# Fitting a nanobody to a strand edge on UPF0235 protein AUK45_00815

An exposed β-strand poses two chemical problems at once. Its backbone offers hydrogen bonds only to a precisely aligned partner, while the side chains around it mix greasy surfaces with charges of both signs. A binder has to cover the former without stranding the latter. Our target is the bacterial UPF0235 protein AUK45_00815, and our binder is a nanobody. All structures and binding effects here are predictions from scoring modelled interfaces, not measurements.

Target sequence: MKYLRIKVIPKSPKTEIVGELDDGTIKIRVAAPPEKGKANAELIKFLAKHFGINKSDIKIISGKSEPLKLVKIES

Starting nanobody: QVQLQESGGGLVQPGGSLRLSCAASGRIFSNDEWSWFRQAPGKEREFVAVAPSGGGRSFYADSVQGRFTVSRDDAKNTVYLQMNSLKPEDTAVYYCAILSNVGYILDPNYWGQGTQVTVSA

A model of the two together, with the target as the first chain:
């Protein structure tokens, strides 16, 4: 199991990693609005593709409604 | 040899409080992420809290946010978990873990033996 600290920037033209904070938090812009879990779904889709794994192996375990998230990856 | 030793578990009534401690020996972890996990009977081990190095923001599972507080004392190579407003669903074995930072990935490389917390009327 591995964990990622992520800051999500919603309502962006495309989904991509855009930088890293000093504490190792990864900034990811997300091509989805923040409401109704849409940004979370797009984030999970992106991470699944980025790591070459199933979406079911990715869970947001902290900050589901916050821009700062802790994400668990099964590996 | 690295060892993590949890303490402070016990039996408590709903609404009560407990403070868990976890001390490491064999290596200094002041630059690592200290965390708490828990496992209830018949369930997977789940994340509870992480205290990052360097004064960064602590993260909490949504189910404990506002009730639990993680803190660390780097001089004592120790992490703490203050658990307030305890509920029966908080009943679990609580483990401390050290998360190693490899790039932006946090990897739980060291685990304690666990301490039982039981919340029962």
């Amino acid at each position: 199991m591995k964990y990622l600290r992520i800051k999500v920037i919603p309502k962006s033209p495309k989904t991509e990693i855009v930088g890293e904070l000093d504490d190792g938090t990864i900034k990811i812009r997300v091509a989805a609005p923040p409401e109704k879990g849409k940004a979370n779904a797009e984030l999970i889709k992106f991470l699944a593709k980025h790591f070459g794994i199933n979406k079911s192996d990715i869970k947001i375990i902290s900050g589901k409604s916050e821009p700062l998230k802790l994400v668990k990856i099964e590996s | 040899q690295v060892q993590l030793q949890e303490s402070g578990g016990g039996l408590v009534q709903p609404g009560g409080s407990l403070r868990l401690s976890c001390a490491a020996s064999g290596r200094i972890f002041s630059n690592d992420e200290w965390s708490w996990f828990r496992q209830a009977p018949g369930k997977e081990r789940e994340f509870v809290a992480v205290a990052p190095s360097g004064g960064g923001r602590s993260f909490y599972a949504d189910s404990v946010q506002g009730r639990f507080t993680v803190s660390r004392d780097d001089a004592k190579n120790t992490v703490y978990l203050q658990m307030n407003s305890l509920k029966p669903e908080d009943t679990a074995v609580y483990y401390c873990a050290i998360l190693s930072n490899v790039g932006y990935i946090l990897d739980p490389n060291y685990w304690g033996q666990g301490t039982q917390v039981t919340v029962s009327a």

Numbering runs sequentially along each chain, with no antibody scheme. Initially, the binder's CDR3 loop lies along target K2 to R5, while CDR2 and the framework meet target I61, S62 and L68 to L70. Substitutions are always in the binder. Each variant is built on and compared with the reference, the best design so far.

## Variant 1: L106W and P108L

In CDR3, L106 pairs its backbone with target Y3 and packs against Y3 and R5; P108 also rests on Y3. The variant is inferior by the score. It yields no reliable pose, so contacts cannot tell us which substitution is responsible.

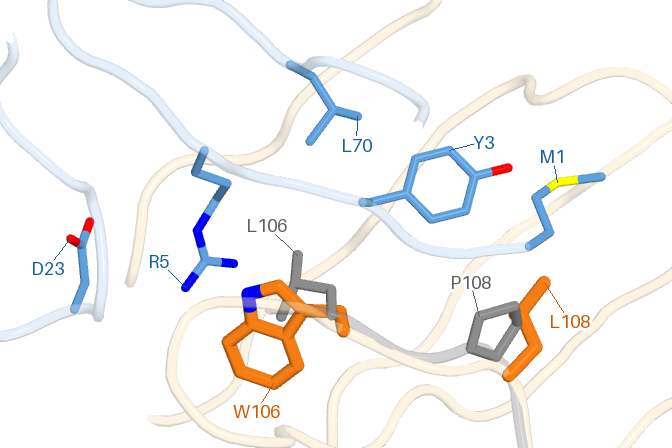
L106W and P108L near target Y3 and R5, with old side chains gray, new ones orange and target residues blue. Each close-up shows one of several predicted models, with close polar atoms joined by dashes; some don't hold up in repeat predictions, and the text doesn't count them.

## Variant 2: Y104I and L106W

Y104, also in CDR3, covers target L4 and I26, while L106 holds the strand at target Y3. By the score, this pair is inferior. Again the model cannot place the binder confidently. Both variants contain tryptophan 106, but neither tests it alone.

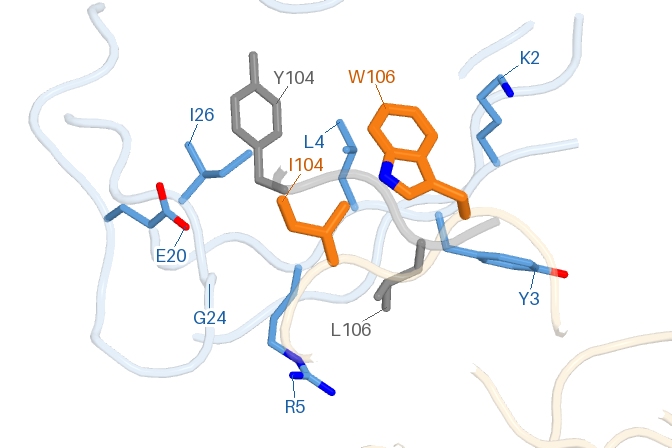
Y104I and L106W beside target Y3, L4, R5 and I26.

## Variant 3: L106F and D107T

Next to the strand-pairing L106, D107 forms a salt bridge with target K2. The variant proves superior by the score and becomes the reference. F106 keeps the backbone bond to target Y3 and the packing on R5, while T107 only grazes target M1 and K2. The salt bridge appears dispensable, perhaps because water competes well for exposed charges.

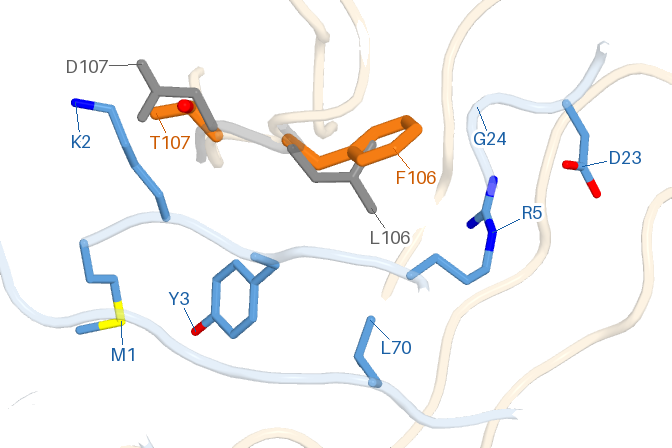
L106F and D107T near target K2, Y3 and R5.

## Variant 4: G56R and F106W

G56 in CDR2 has no stable partner, and F106 engages target Y3 and R5. The score rates this variant superior, and both substitutions carry forward. R56 reaches target D23. W106 retains the backbone pairing, packs on target Y3 and G24, and hydrogen-bonds to the G24 backbone. An indole offers both a broad face and a donor, which may help, although R56 could share the credit.

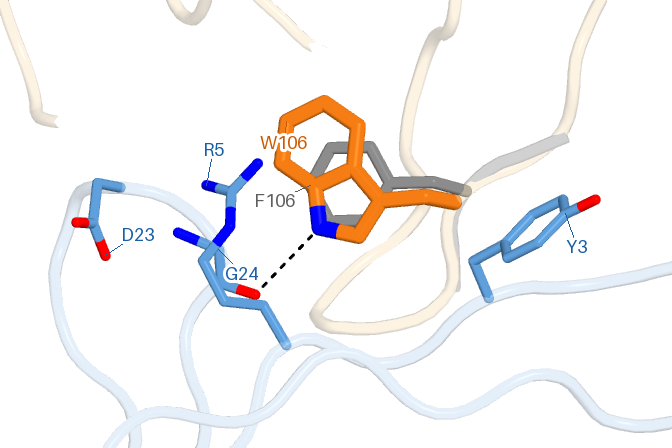
F106W among target Y3, R5, D23 and G24.

## Variant 5: R56K and T107S

R56 lies against target D23, and T107 brushes target M1 and K2. The result is about level by the score, so the reference stays. Both replacements reproduce those contacts, as conservative changes often do.

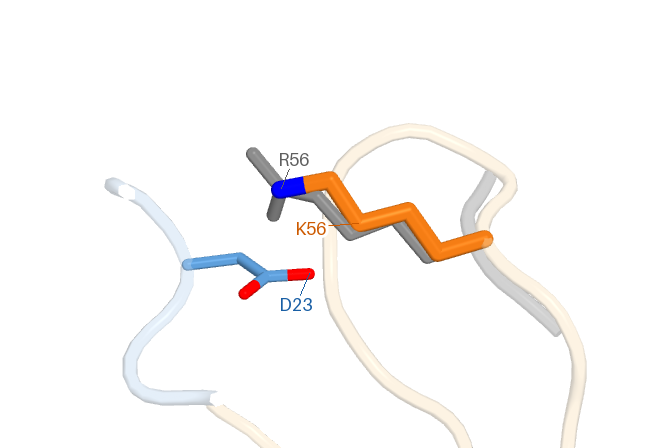
R56K next to target D23.

## Variant 6: R56S and R57T

Of these CDR2 arginines, R56 touches target D23 and R57 has no lasting contact. The score finds the variant comparable, and the reference stands. S56 scarcely reaches target D23, while T57 settles on target L68. Either the changes offset each other or neither matters much.

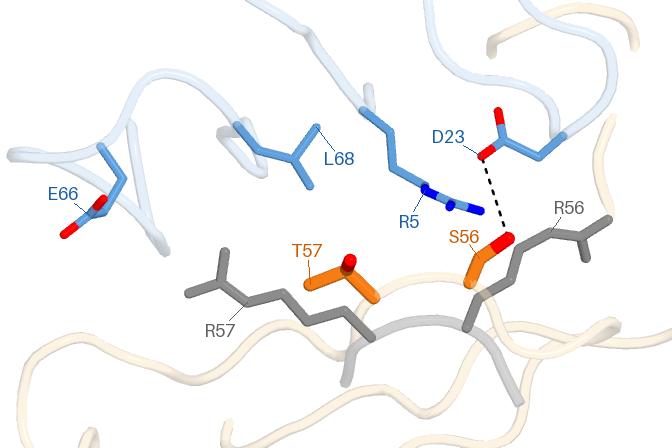
R56S and R57T near target D23 and L68.

## Variant 7: R56E and Y104P

R56 meets target D23; Y104 packs on target L4, E20 and I26 and hydrogen-bonds to H50. This variant roughly ties by the score and is not adopted. E56 puts a negative charge beside target D23, and binder E33 loses its salt bridge to target R5. P104, however, still covers target L4 and I26 and gains backbone bonding to R5. Gains and losses may cancel.

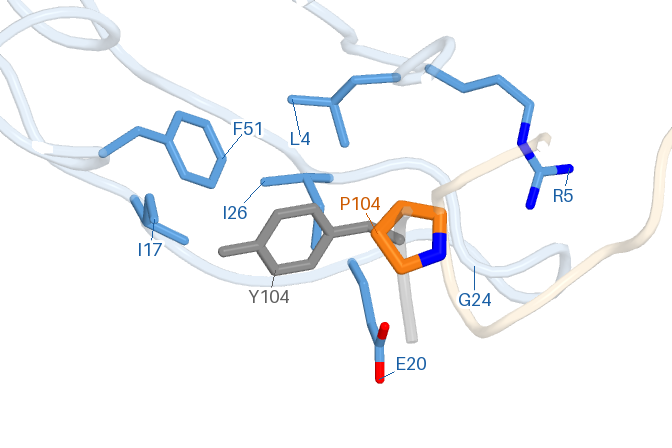
Y104P near target L4, R5 and I26.

## Variant 8: F59V and Y104E

F59 in CDR2 packs on target R5 and L68, and Y104 spans target L4, E20 and I26. By the score, the variant is far inferior. No trustworthy pose emerges. Plausibly, valine covers too little surface, or glutamate is unwelcome on a greasy patch bordered by an acid.

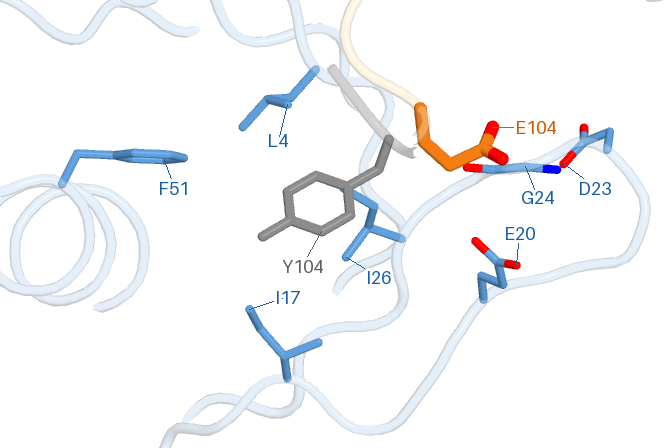
Y104E near target L4, E20 and I26.

## Variant 9: Y104L and P108I

Y104 reaches target L4, E20, I26 and H50, while P108 sits on target Y3. This pair scores as far inferior. L104 keeps only target E20 and I26, and I108 touches target M1 and Y3. Binder I105 leaves target L4, and W106 loses its bond to target G24. Removing the rigid proline may let the loop shift.

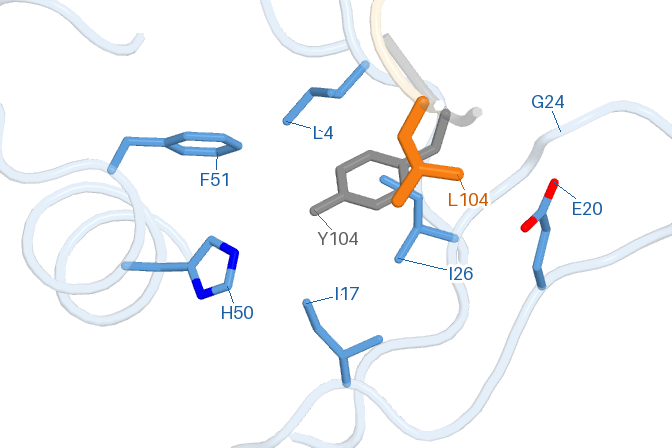
Y104L near target L4, I26 and H50.

## Variant 10: P52A and Y104L

P52 in CDR2 only skims target R5, whereas Y104 has its broad contacts around target I26. The variant comes out inferior by the score. A52 remains marginal. L104 packs on target E20, G24 and I26 but misses L4 and H50, and W106 again loses its bond to target G24. The repetition suggests that leucine fits poorly here.

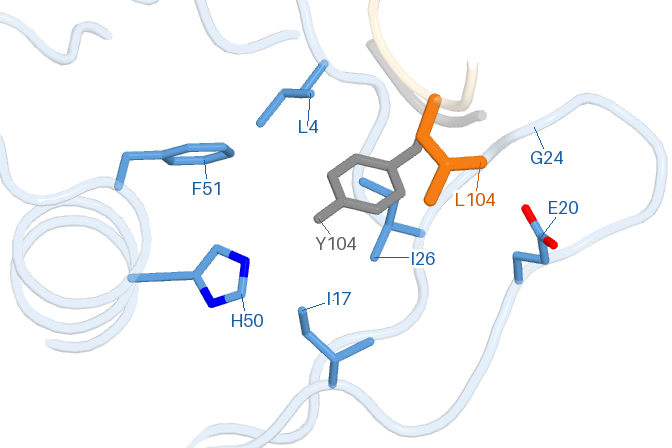
Y104L among target E20, G24 and I26.

## Variant 11: R56N and I105S

R56 contacts target D23, and I105 in CDR3 covers target K2 and L4. The score marks this variant as far inferior. N56 hardly meets target D23, S105 loses target L4, and W106 gives up its packing on target Y3 and its bond to G24. Since position 56 has tolerated several substitutions, the loss of isoleucine's hydrophobic bulk is the likelier cause.

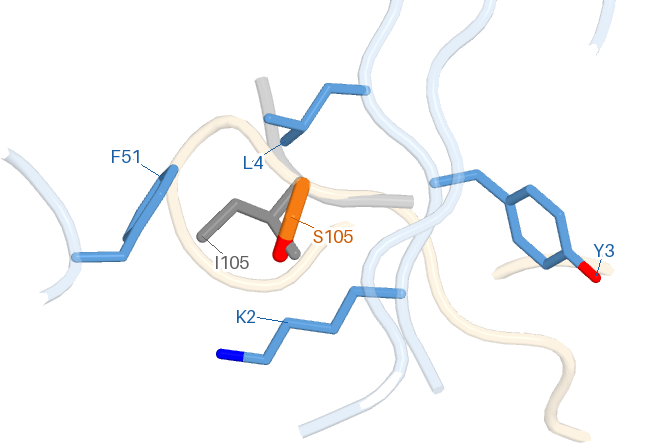
I105S beside target K2 and L4.

## Variant 12: E33W and N101R

E33 in CDR1 forms a salt bridge with target R5, and N101 in CDR3 lightly touches target G24. Superior by the score, this variant becomes the reference. W33 packs on target R5 and L70, while R101 covers target G24 and forms a salt bridge with E20. Binder L99 gains target Y3, although W106 loses its bond to target G24. Aromatic packing on arginine and a charge matched to the acidic region may both contribute.

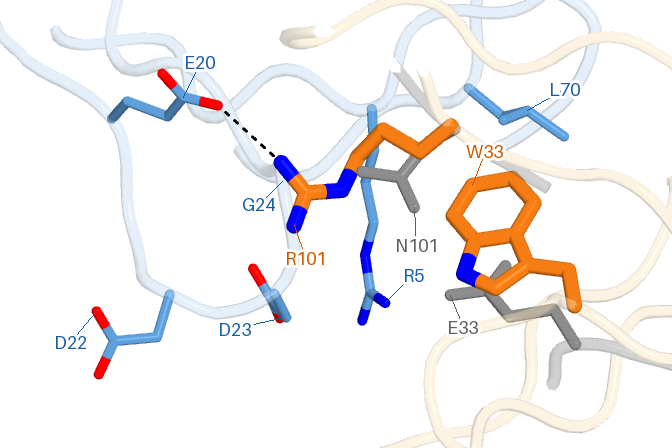
N101R and E33W near target R5, E20, G24 and L70.

## Variant 13: S53E and Y104P

S53 in CDR2 has no consistent contact. Y104 now packs on target L4, I26 and F51 and bonds to H50. The score judges the pair superior, and it is carried forward. E53 gives target R5 a salt bridge again, despite lying near target D23. P104 packs on target E20 and I26, while R101 loses its bridge to E20. The new ion pair or a stiffer CDR3 could explain the gain.

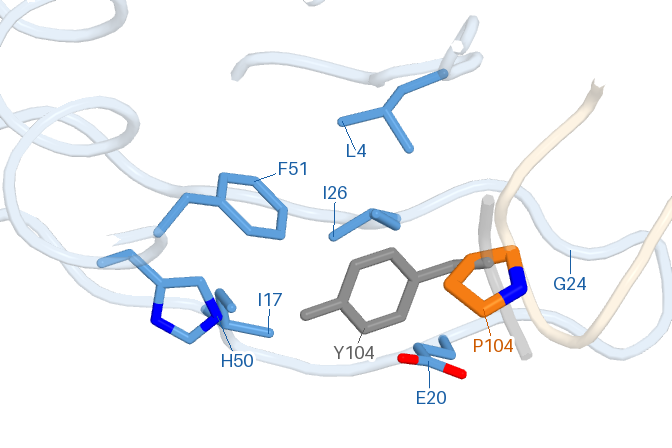
Y104P near target E20, I26 and F51.

## Variant 14: P52T and W106Y

P52 remains at the fringe of target R5, and W106 both pairs with and packs on target Y3. The outcome is far inferior by the score. T52 stays peripheral. Y106 keeps the backbone pairing and bonds to the backbone of target D23, but stops packing on Y3; binder R56 also leaves target D23. Tyrosine's hydroxyl may draw the ring into a less useful position.

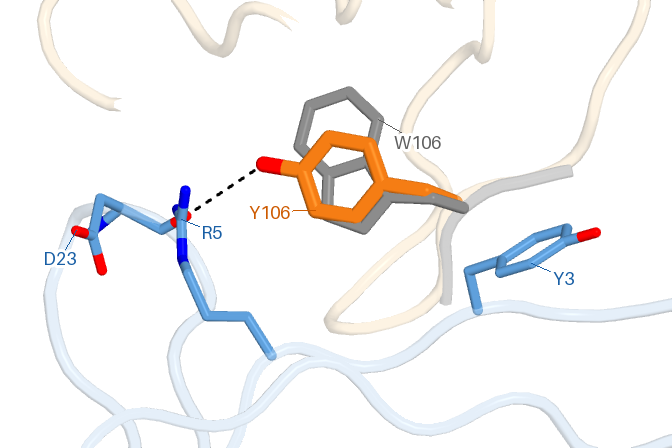
W106Y near target Y3, R5 and D23.

## Variant 15: L99S and R101N

In CDR3, L99 rests on target Y3 and R101 on target G24. Here the variant is far inferior by the score. Neither shorter side chain keeps a stable contact. W33 also loses target L70, and E53 its bridge to target R5, suggesting that the disturbance spreads beyond CDR3.

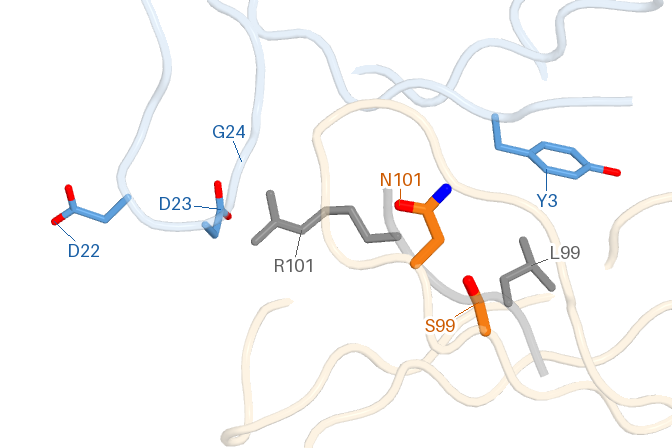
R101N and L99S near target Y3 and G24.

## Variant 16: W34M and R57P

W34 in CDR1 makes no regular target contact, while R57 now forms a salt bridge with target E66. By the score this variant is superior, and it becomes the reference. P57 trades the bridge for packing on target L68 and may stiffen CDR2. M34 stays off the interface, so contacts cannot explain any part it plays.

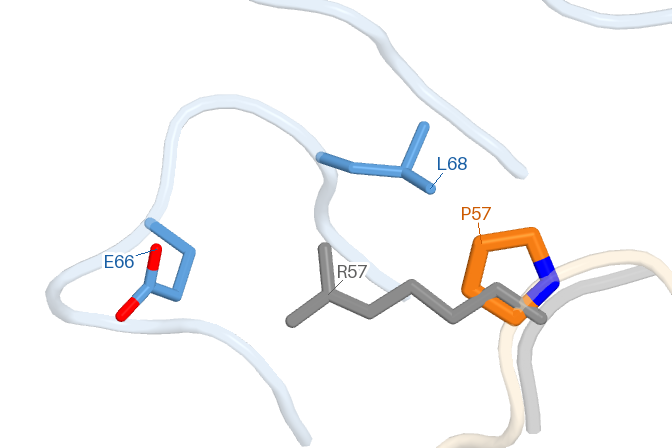
R57P near target E66 and L68.

## Variant 17: G103E and W106Y

G103 in CDR3 passes lightly by target E20 and G24, and W106 holds target Y3. The score places this variant as far inferior. E103 presses a negative charge against target E20. Y106 again keeps the backbone pairing without the packing, and R101 loses target D22 and D23. Repulsion and a poorer ring fit are both plausible causes.

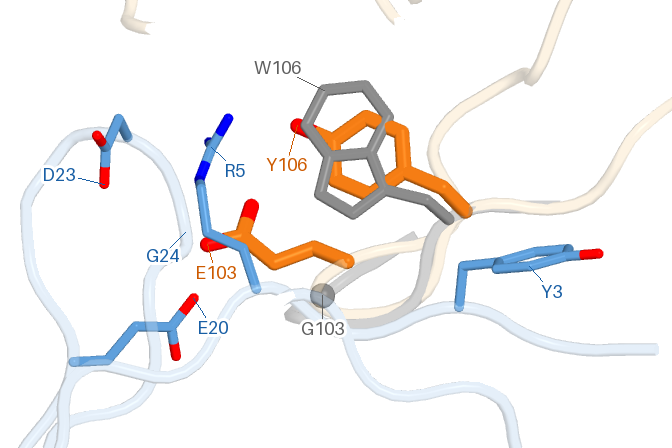
W106Y and G103E near target Y3, E20 and D23.

## What this target wants from a binder

The best design is variant 16, far superior to the start by the score, with a confidently predicted interface. It carries E33W, W34M, S53E, G56R, R57P, N101R, Y104P, L106W and D107T.

Final nanobody: QVQLQESGGGLVQPGGSLRLSCAASGRIFSNDWMSWFRQAPGKEREFVAVAPEGGRPSFYADSVQGRFTVSRDDAKNTVYLQMNSLKPEDTAVYYCAILSRVGPIWTPNYWGQGTQVTVSA

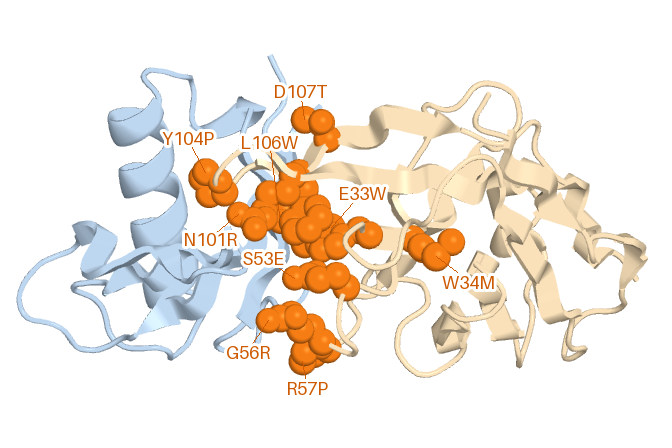
The final complex, with the target pale blue, the binder pale orange and side chains that differ from the start as orange spheres.

The predictions favor a backbone pairing between binder position 106 and target Y3, surrounded by nonpolar side chains. Binder F37, L99, W106 and P108 enclose target Y3, I105 covers target K2 and L4, and compact P104 meets target I26. On the neighbouring surface, aromatic W33, F47 and F59, together with P57, cover target R5, I61, L68 and L70.

Charge seems most useful around this core, with glutamate at binder position 53 facing target R5 and arginine at 101 beside the acidic loop at target D22 and D23. Position 56 is permissive, and the salt bridge from 107 is expendable.

The predictions disfavor acids at binder positions 103 and 104, near target E20, as well as leucine at 104, tyrosine at 106, replacing P108, and shrinking 59, 99, 101 or 105. Because every substitution is tested in a pair, these preferences remain inferences. Tryptophan 106, present in both unplaced variants and the best design, shows how much a residue's predicted value can depend on the rest of the binder.